Design Notes on a Nanobody Against Ferredoxin

The target is ferredoxin from Halorhodospira halochloris.

Target sequence, numbered from its first residue: MARAKLTFQDINLTVNAPVGSRVVELSDKVGSGIAYGCREGDCGTCLMTVVEGMENLSEPSSVEKKLLKENVAGKNDRVACQAQILGDVTVKPA

Starting nanobody, numbered sequentially from its first residue: QVQLQESGGGLVQAGGSLRLSCAGSGRLSDLNTVAWFRQAPGKEREFVSSIEMGDGSTVYRDSVKGRFTIARDNAANAVYLQMNSLKPEDTAVYYCAARDNARKYVYWGQGTQVTVSS

In silico complex, binder last:
């Protein structure tokens, strides 16, 4: 089973999780401060900043791209409920 | 509103054990998650372990896995951190923290000092 490390900078914790895991679900389990939003991406309240490893997140879908535009996201931001880890990534709350 | 109080800290030699306790002014079983954090001098506070109060599932940071055990005792209204095979790098102030439904940790104790001498 392929696994990757996701680091939550705000609580200084690295978790080792299966490739394909959604960031919001891991954040929710450990209590990172990445804001809980709609799990299907309707509200955009789970905006996060990618500190390292942007290339190791799933490509944004059309749903995520729309949310990023609507929320005036920065170039290093992703939507945690839409983003899946493919390799090592470090994130923090937006 | 829940107030948290840690106890059980102290001085111990490397290889020793301590058990930390977290007590609450309200029922801990009504919270989503209770966790332990620690902060060594000059370092950022870091997550150590958590237990979900609904199903008992646990998370550990890798550096303590196999040495520390988090457990709940709902009858005693307490959460414990059993720390075995202690190392000098475990020296820190340990904080009990808690969160309710899907929120970040907002309830914090005042901390208990753990010192592990070589």
């Amino acid at each position: 089973m392929a696994r990757a490390k996701l680091t939550f900078q705000d609580i200084n914790l690295t978790v080792n999780a299966p490739v394909g895991s959604r960031v919001v679900e891991l954040s929710d389990k450990v209590g990172s401060g990445i804001a809980y939003g709609c799990r299907e991406g309707d509200c955009g309240t789970c905006l996060m900043t990618v500190v390292e490893g942007m290339e190791n997140l799933s490509e944004p879908s059309s749903v995520e791209k729309k949310l990023l535009k609507e929320n005036v996201a920065g170039k290093n931001d992703r939507v945690a409920c839409q983003a899946q880890i493919l390799g090592d990534v470090t994130v923090k709350p937006a | 509103q829940v107030q948290l109080q840690e106890s059980g800290g102290g001085l111990v030699q490397a290889g020793g054990s301590l058990r930390l306790s977290c007590a609450g002014s309200g029922r801990l079983s009504d919270l989503n998650t209770v966790a332990w954090f620690r902060q060594a001098p000059g370092k950022e506070r870091e997550f150590v372990s958590s237990i979900e109060m609904g199903d008992g599932s646990t998370v550990y940071r890798d550096s303590v896995k196999g040495r520390f055990t988090i457990a709940r005792d709902n009858a005693a209204n307490a959460v414990y951190l059993q720390m075995n095979s202690l190392k000098p790098e475990d020296t820190a102030v340990y904080y009990c923290a808690a969160r309710d439904n899907a929120r970040k940790y907002v309830y914090w104790g005042q901390g208990t000092q753990v010192t592990v001498s070589s």

Every structure and binding outcome in these notes was computed by a model; none was measured at the bench.

1. The first edit was D30S, in CDR1. The binder with D30S was predicted to bind the target about as avidly as the starting design, which stayed the incumbent. D30 had no steady contact with the target, and neither did S30. The edit removed a negative charge, but probably too far from the target for the change to matter.

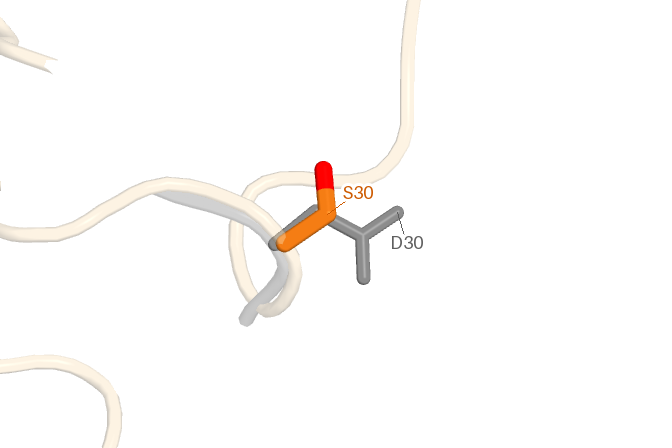
Close-up of D30S, with the old side chain in gray, the new one in orange and the target in blue; no target residue is close enough to be drawn. Here and below, any dashes link polar atoms that lie close in one sampled model; the text follows the consensus of the predictions, so the two can differ.

2. Next came A102N, in CDR3. Entry for A102N: relative to the incumbent, predicted binding deteriorated, and A102 was kept. The small alanine had only grazed the target's Y36, whereas N102 lay firmly against it. More contact did not mean a better design here. A likely reason is that a polar amide gains little from resting on an aromatic ring.

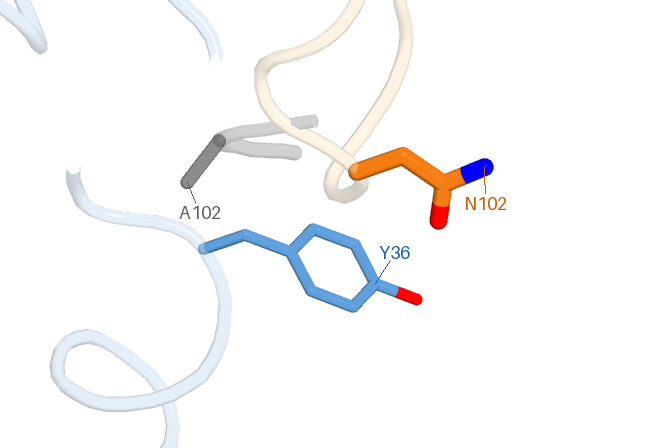
Close-up of A102N beside the target's Y36, with the old binder laid onto the new pose.

3. The third edit was S57R, in CDR2. Basically, S57R pushed predicted binding sharply downward, so S57 stayed. The serine had hydrogen-bonded to the target's K29. With arginine there, the model found no placement it could trust. The plain inference is charge: arginine brought a second positive group up to a lysine, where a small neutral partner had been accepted.

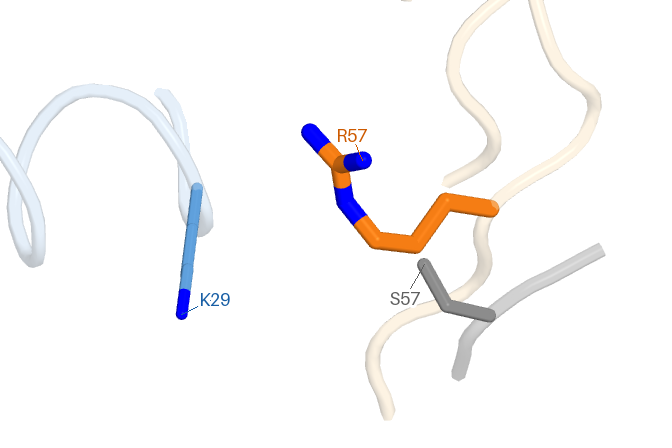
Close-up of S57R beside the target's K29.

4. Then R99Y, in CDR3. The binder bearing R99Y was predicted to engage the target far less tightly than the incumbent did, and it was dropped. R99 had reached the target with its side chain, hydrogen-bonding to the backbone of D28 and resting against G31. The tyrosine variant gave no dependable pose. Tyrosine was presumably a poor stand-in for the long, charged side chain that had made those contacts.

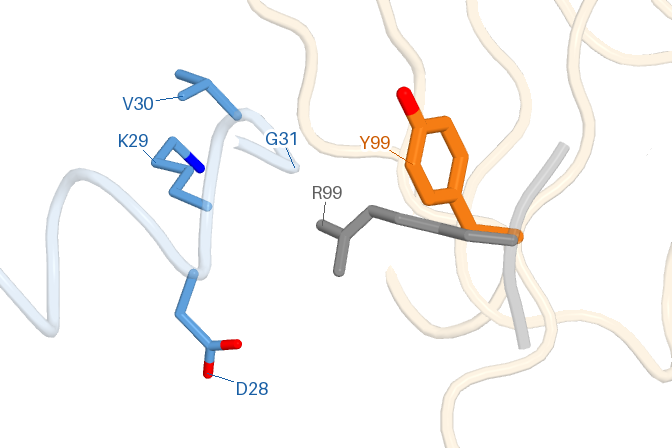
Close-up of R99Y near the target's D28, K29, V30 and G31, with the variant laid onto the earlier design's pose.

5. Also in CDR3, the next edit was Y105I. The binder with Y105I was expected to bind the target far less avidly than the incumbent, so Y105 remained. The tyrosine side chain had hydrogen-bonded to the backbone of the target's V30 while its bulk covered G31. Isoleucine is greasy but cannot hydrogen-bond through its side chain, which probably cost the design its hold on V30. The model could not place the variant reliably.

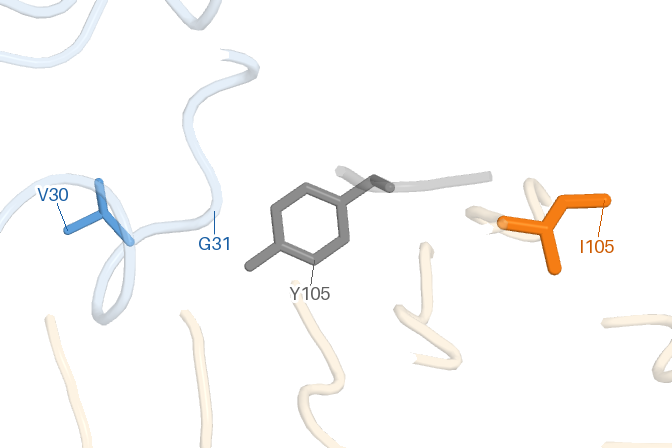
Close-up of Y105I near the target's V30 and G31, with the variant laid onto the earlier design's pose.

6. The neighboring CDR3 position gave K104S. Entry for K104S: relative to the incumbent, predicted binding improved, and this design became the new incumbent. K104 had made only light contact with the target's G31 and G33, and S104 did the same. The contacts therefore do not explain the gain. What certainly changed was that a long, positively charged side chain gave way to a short, neutral one.

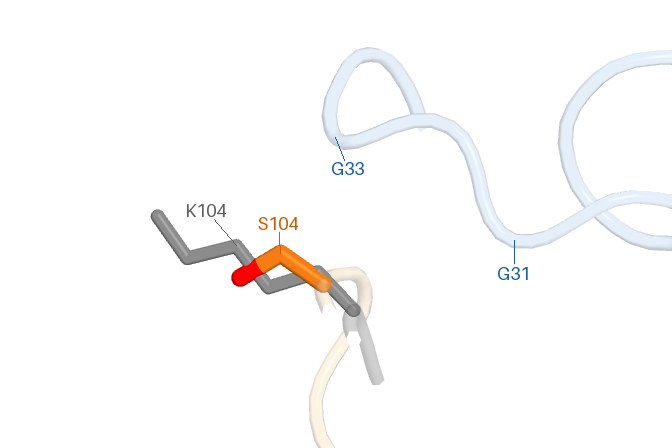
Close-up of K104S near the target's G31 and G33.

7. With S104 in place, T33K was tried in CDR1. Basically, T33K pushed predicted binding steeply downward, and T33 was kept. The threonine had no steady contact with the target, so no lost contact accounts for the damage, and the lysine variant had no pose worth trusting. One guess is that another positive side chain was unwelcome while R99 was already serving the backbone of D28.

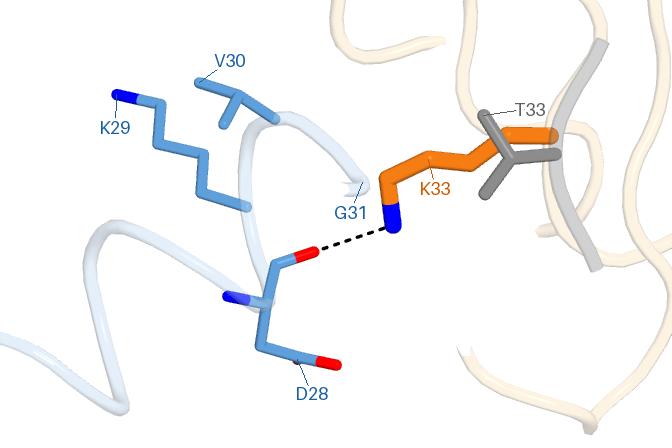
Close-up of T33K near the target's D28, K29, V30 and G31.

8. R103L followed, in CDR3. The binder bearing R103L was predicted to engage the target about as tightly as the incumbent did, and the incumbent stood. R103 had lain against the target's A35 and Y36. L103 kept both neighbors and added R39. The arginine's charge was apparently not essential here, since a nonpolar side chain covered the same surface equally well.

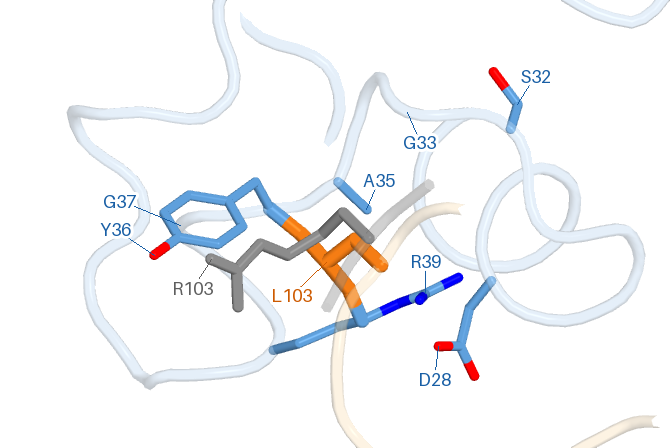
Close-up of R103L among target residues including A35, Y36 and R39.

9. The next edit was S50P, in CDR2. The binder with S50P was predicted to bind the target far less avidly than the incumbent, so S50 was retained. This serine had only brushed the target's K29, too slight a contact to account for so large a loss. Proline is rigid, and it may have disturbed the local backbone; in any case, the model gave no reliable pose.

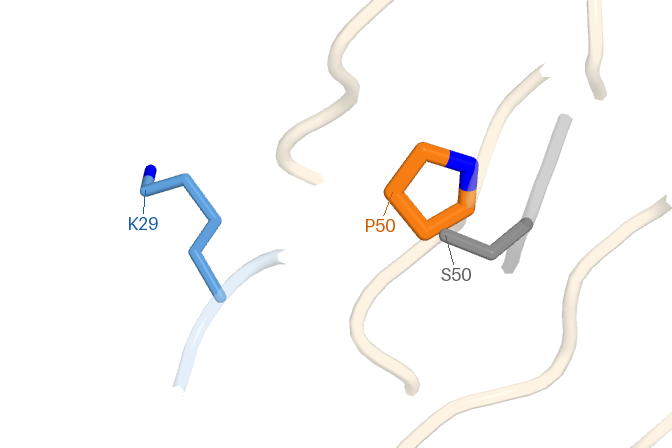
Close-up of S50P near the target's K29.

10. V59P tested another proline in CDR2. Entry for V59P: relative to the incumbent, predicted binding deteriorated, and V59 stayed. The valine had rested on the target's K29. The proline sat against V30 instead, and the binder's framework residue F47 also picked up V30. These new nonpolar contacts evidently did not make up for the change, perhaps because the cover over K29 was lost.

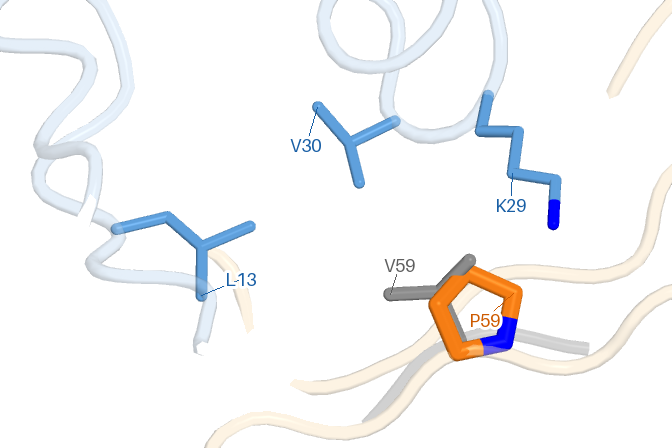
Close-up of V59P near the target's L13, K29 and V30.

11. Back in CDR3, the edit was R99K. Basically, R99K pushed predicted binding far downward, and R99 was kept. Arginine had still been hydrogen-bonding to the backbone of the target's D28 and lying against G31. Lysine preserved the positive charge, yet the model could not settle on a pose. Charge alone, it seems, did not make a side chain suitable at this position.

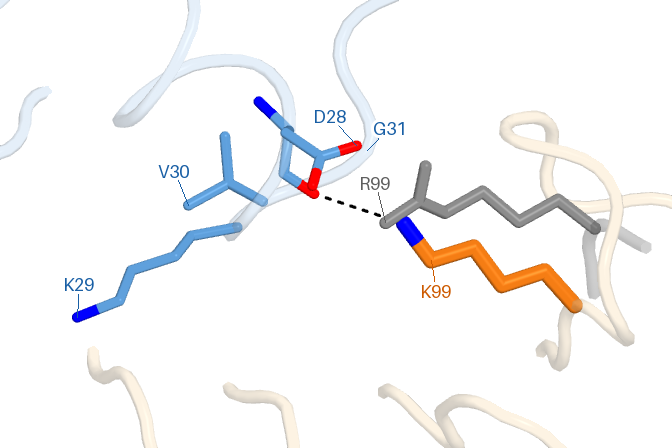
Close-up of R99K near the target's D28, K29, V30 and G31.

12. Three CDR3 edits then arrived together: R99P, A102R and R103V. The binder bearing all three was predicted to engage the target more tightly than the incumbent did, and it became the new incumbent. P99 gave up the D28 and G31 contacts and lay against the target's Y36. R102 touched Y36 lightly, and V103 kept only a light contact there, losing A35. Elsewhere, the side chain of S104 gained a hydrogen bond to the backbone of G31 and contact with Y36, while Y105 gained I11. The likeliest reading is that the loop resettled into a better fit, but the gain cannot be assigned to any one of the three edits.

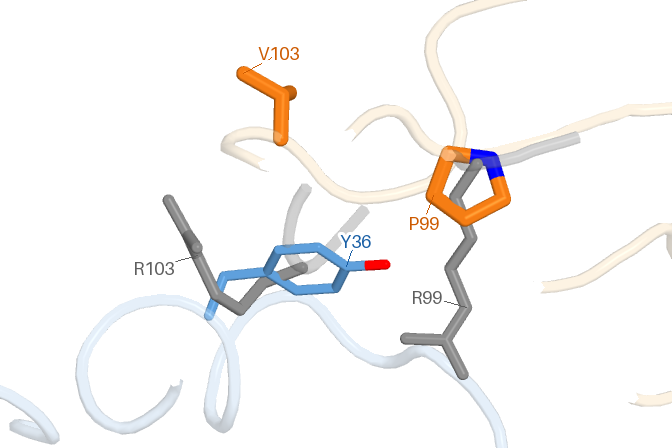
Close-up of R99P and R103V beside the target's Y36, with the old binder laid onto the new pose.

13. On this new background, R102Y was tried in CDR3. The binder with R102Y was expected to bind the target far less avidly than the incumbent, and R102 was kept. R102 had made only a light contact with the target's Y36, so the contacts say little about such a large loss. An aromatic partner for Y36 might have looked attractive, but the tyrosine variant yielded no credible pose. Its bulky ring may simply not have fitted.

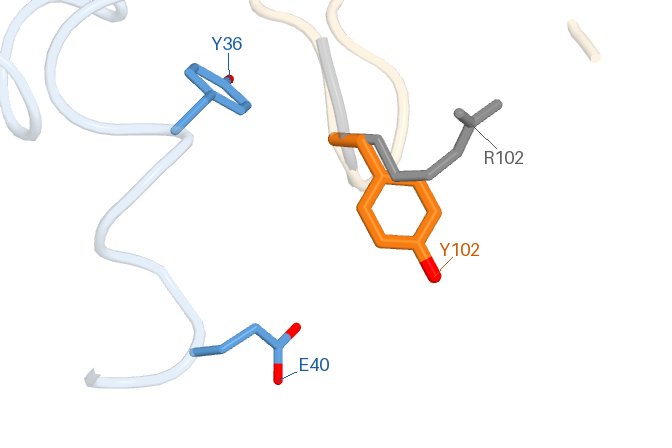
Close-up of R102Y near the target's Y36 and E40, with the variant laid onto the earlier design's pose.

14. Y105I was then repeated in the rearranged CDR3. Entry for Y105I: relative to the incumbent, predicted binding deteriorated severely, and Y105 stayed. By now the tyrosine touched the target's I11 as well as G31, and still hydrogen-bonded to the backbone of V30. Isoleucine could offer nonpolar contact but no side-chain hydrogen bond, and again no sound pose emerged. The same inference served in both backgrounds.

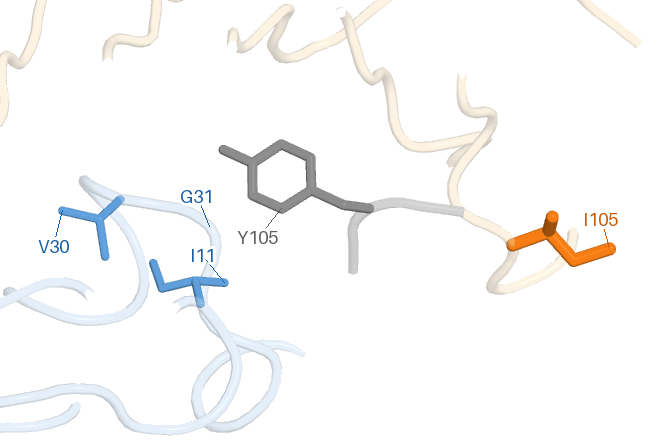
Close-up of Y105I near the target's I11, V30 and G31, with the variant laid onto the earlier design's pose.

15. R102K was a gentler CDR3 edit. Basically, R102K pushed predicted binding downward, though not drastically, and R102 was retained. K102 still touched the target's Y36 lightly and also came near R39. Both side chains are positive, so net charge does not separate them. Arginine's flat, broader end group may have suited the setting better, but the contacts do not settle the matter.

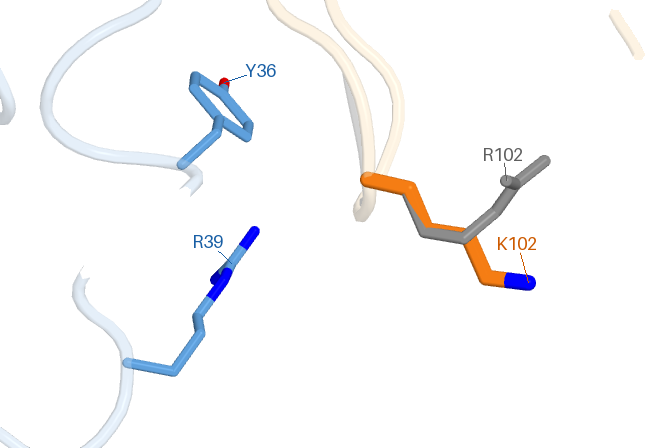
Close-up of R102K near the target's Y36 and R39.

16. S104L came next, in CDR3. The binder bearing S104L was predicted to engage the target far less tightly than the incumbent did, and S104 was kept. The serine had been hydrogen-bonding to the backbone of the target's G31 and resting on Y36. Leucine is larger and cannot form that bond, a probable reason for the loss. No trustworthy pose came back.

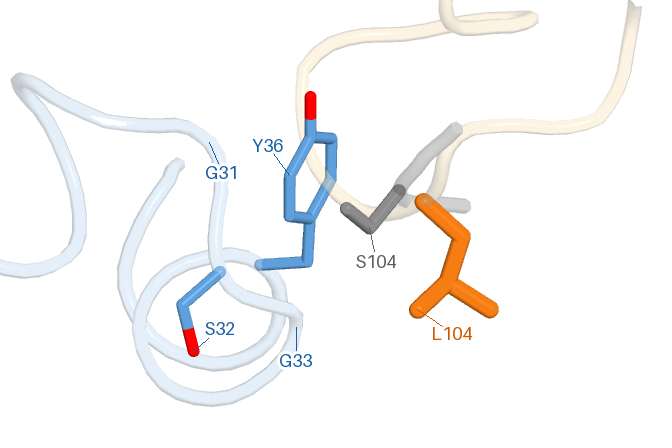
Close-up of S104L near the target's G31, S32, G33 and Y36, with the variant laid onto the earlier design's pose.

17. T33K was then tried again in CDR1, now with P99 in the binder. The binder with T33K was predicted to bind the target more avidly than the incumbent, and it became the new incumbent. T33 had made no steady contact, while K33 hydrogen-bonded to the backbone of the target's D28. That was the backbone R99 had once served. Presumably the lysine could fill the role once the arginine was gone.

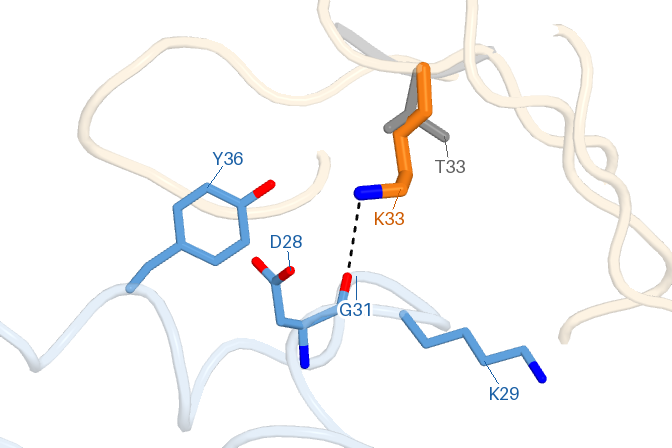
Close-up of T33K near the target's D28, K29, G31 and Y36.

18. Y105K tested CDR3 once more. Entry for Y105K: relative to the incumbent, predicted binding deteriorated greatly, and Y105 held its place. The tyrosine was still touching the target's I11 and G31 and hydrogen-bonding to the backbone of V30. Lysine can hydrogen-bond but has no aromatic ring, so the ring probably mattered too. The model found no firm placement for the variant.

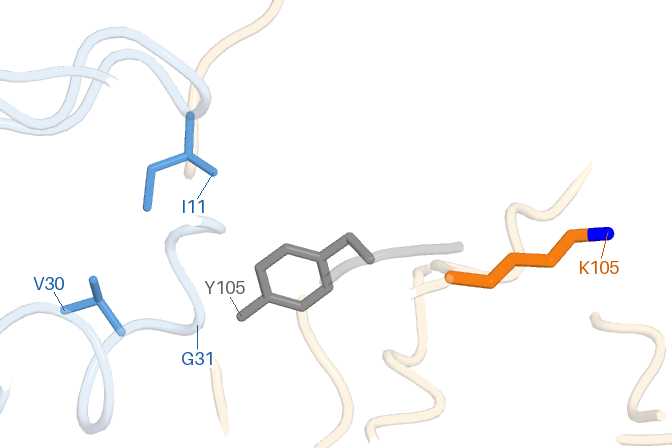
Close-up of Y105K near the target's I11, V30 and G31, with the variant laid onto the earlier design's pose.

19. The last design combined S50Y and E52W in CDR2 with R102V in CDR3. Basically, the trio pushed predicted binding far downward, and the incumbent was left unchanged. S50 had brushed the target's K29, E52 had lightly touched D28 and K29, and R102 had sat near the like-charged R39. No dependable pose resulted. Losing the acidic E52 beside a lysine may have hurt, but the three edits were not separated.

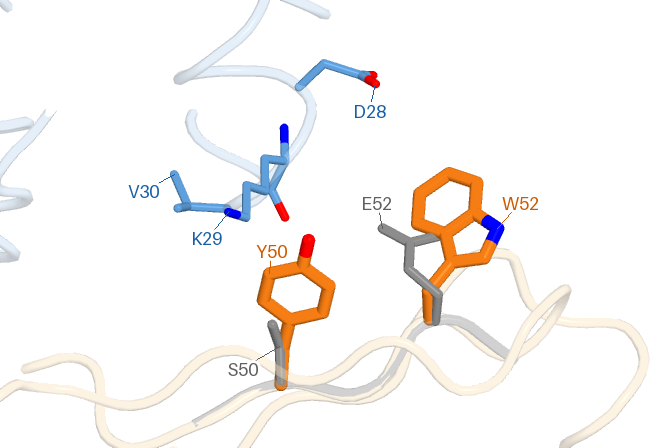
Close-up of S50Y and E52W near the target's D28, K29 and V30, with the variant laid onto the earlier design's pose.

The overall best was therefore the design from paragraph 17, carrying T33K, R99P, A102R, R103V and K104S. It was predicted to bind far better than the starting design.

Final design: QVQLQESGGGLVQAGGSLRLSCAGSGRLSDLNKVAWFRQAPGKEREFVSSIEMGDGSTVYRDSVKGRFTIARDNAANAVYLQMNSLKPEDTAVYYCAAPDNRVSYVYWGQGTQVTVSS

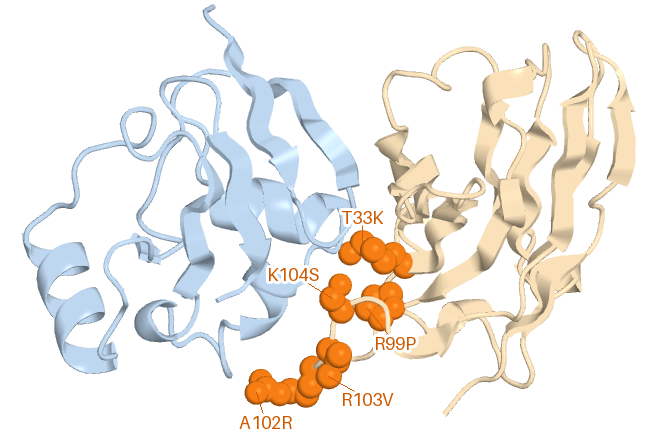
The whole final complex, with the target in pale blue, the binder in pale orange and the side chains that differ from the start as orange spheres.

What did this target want from a binder? The predictions favored tyrosine at 105, which paired a ring over I11 and G31 with a hydrogen bond to the backbone of V30; neither isoleucine nor lysine replaced it. At 104 they favored a small, polar serine over lysine or leucine. Lysine at 33 was favored only alongside the P99, R102 and V103 set, where it reached the backbone of D28. That set was favored as a group, so proline at 99 carries no separate proof. Within it, arginine at 102 outdid lysine and tyrosine, for reasons the contacts left unclear.

Around the target's K29, the predictions favored a small, neutral serine at 57 and valine at 59, and disfavored arginine at 57. Prolines at 50 and 59 were best avoided. E52 began in a salt bridge with K29 that later loosened, so keeping its acid was sensible but not proven. The framework residues F37, E46, F47 and R61 held the target's I11, N12 and L13 in both the first and final designs. They were never edited, so the cautious course was to leave them alone.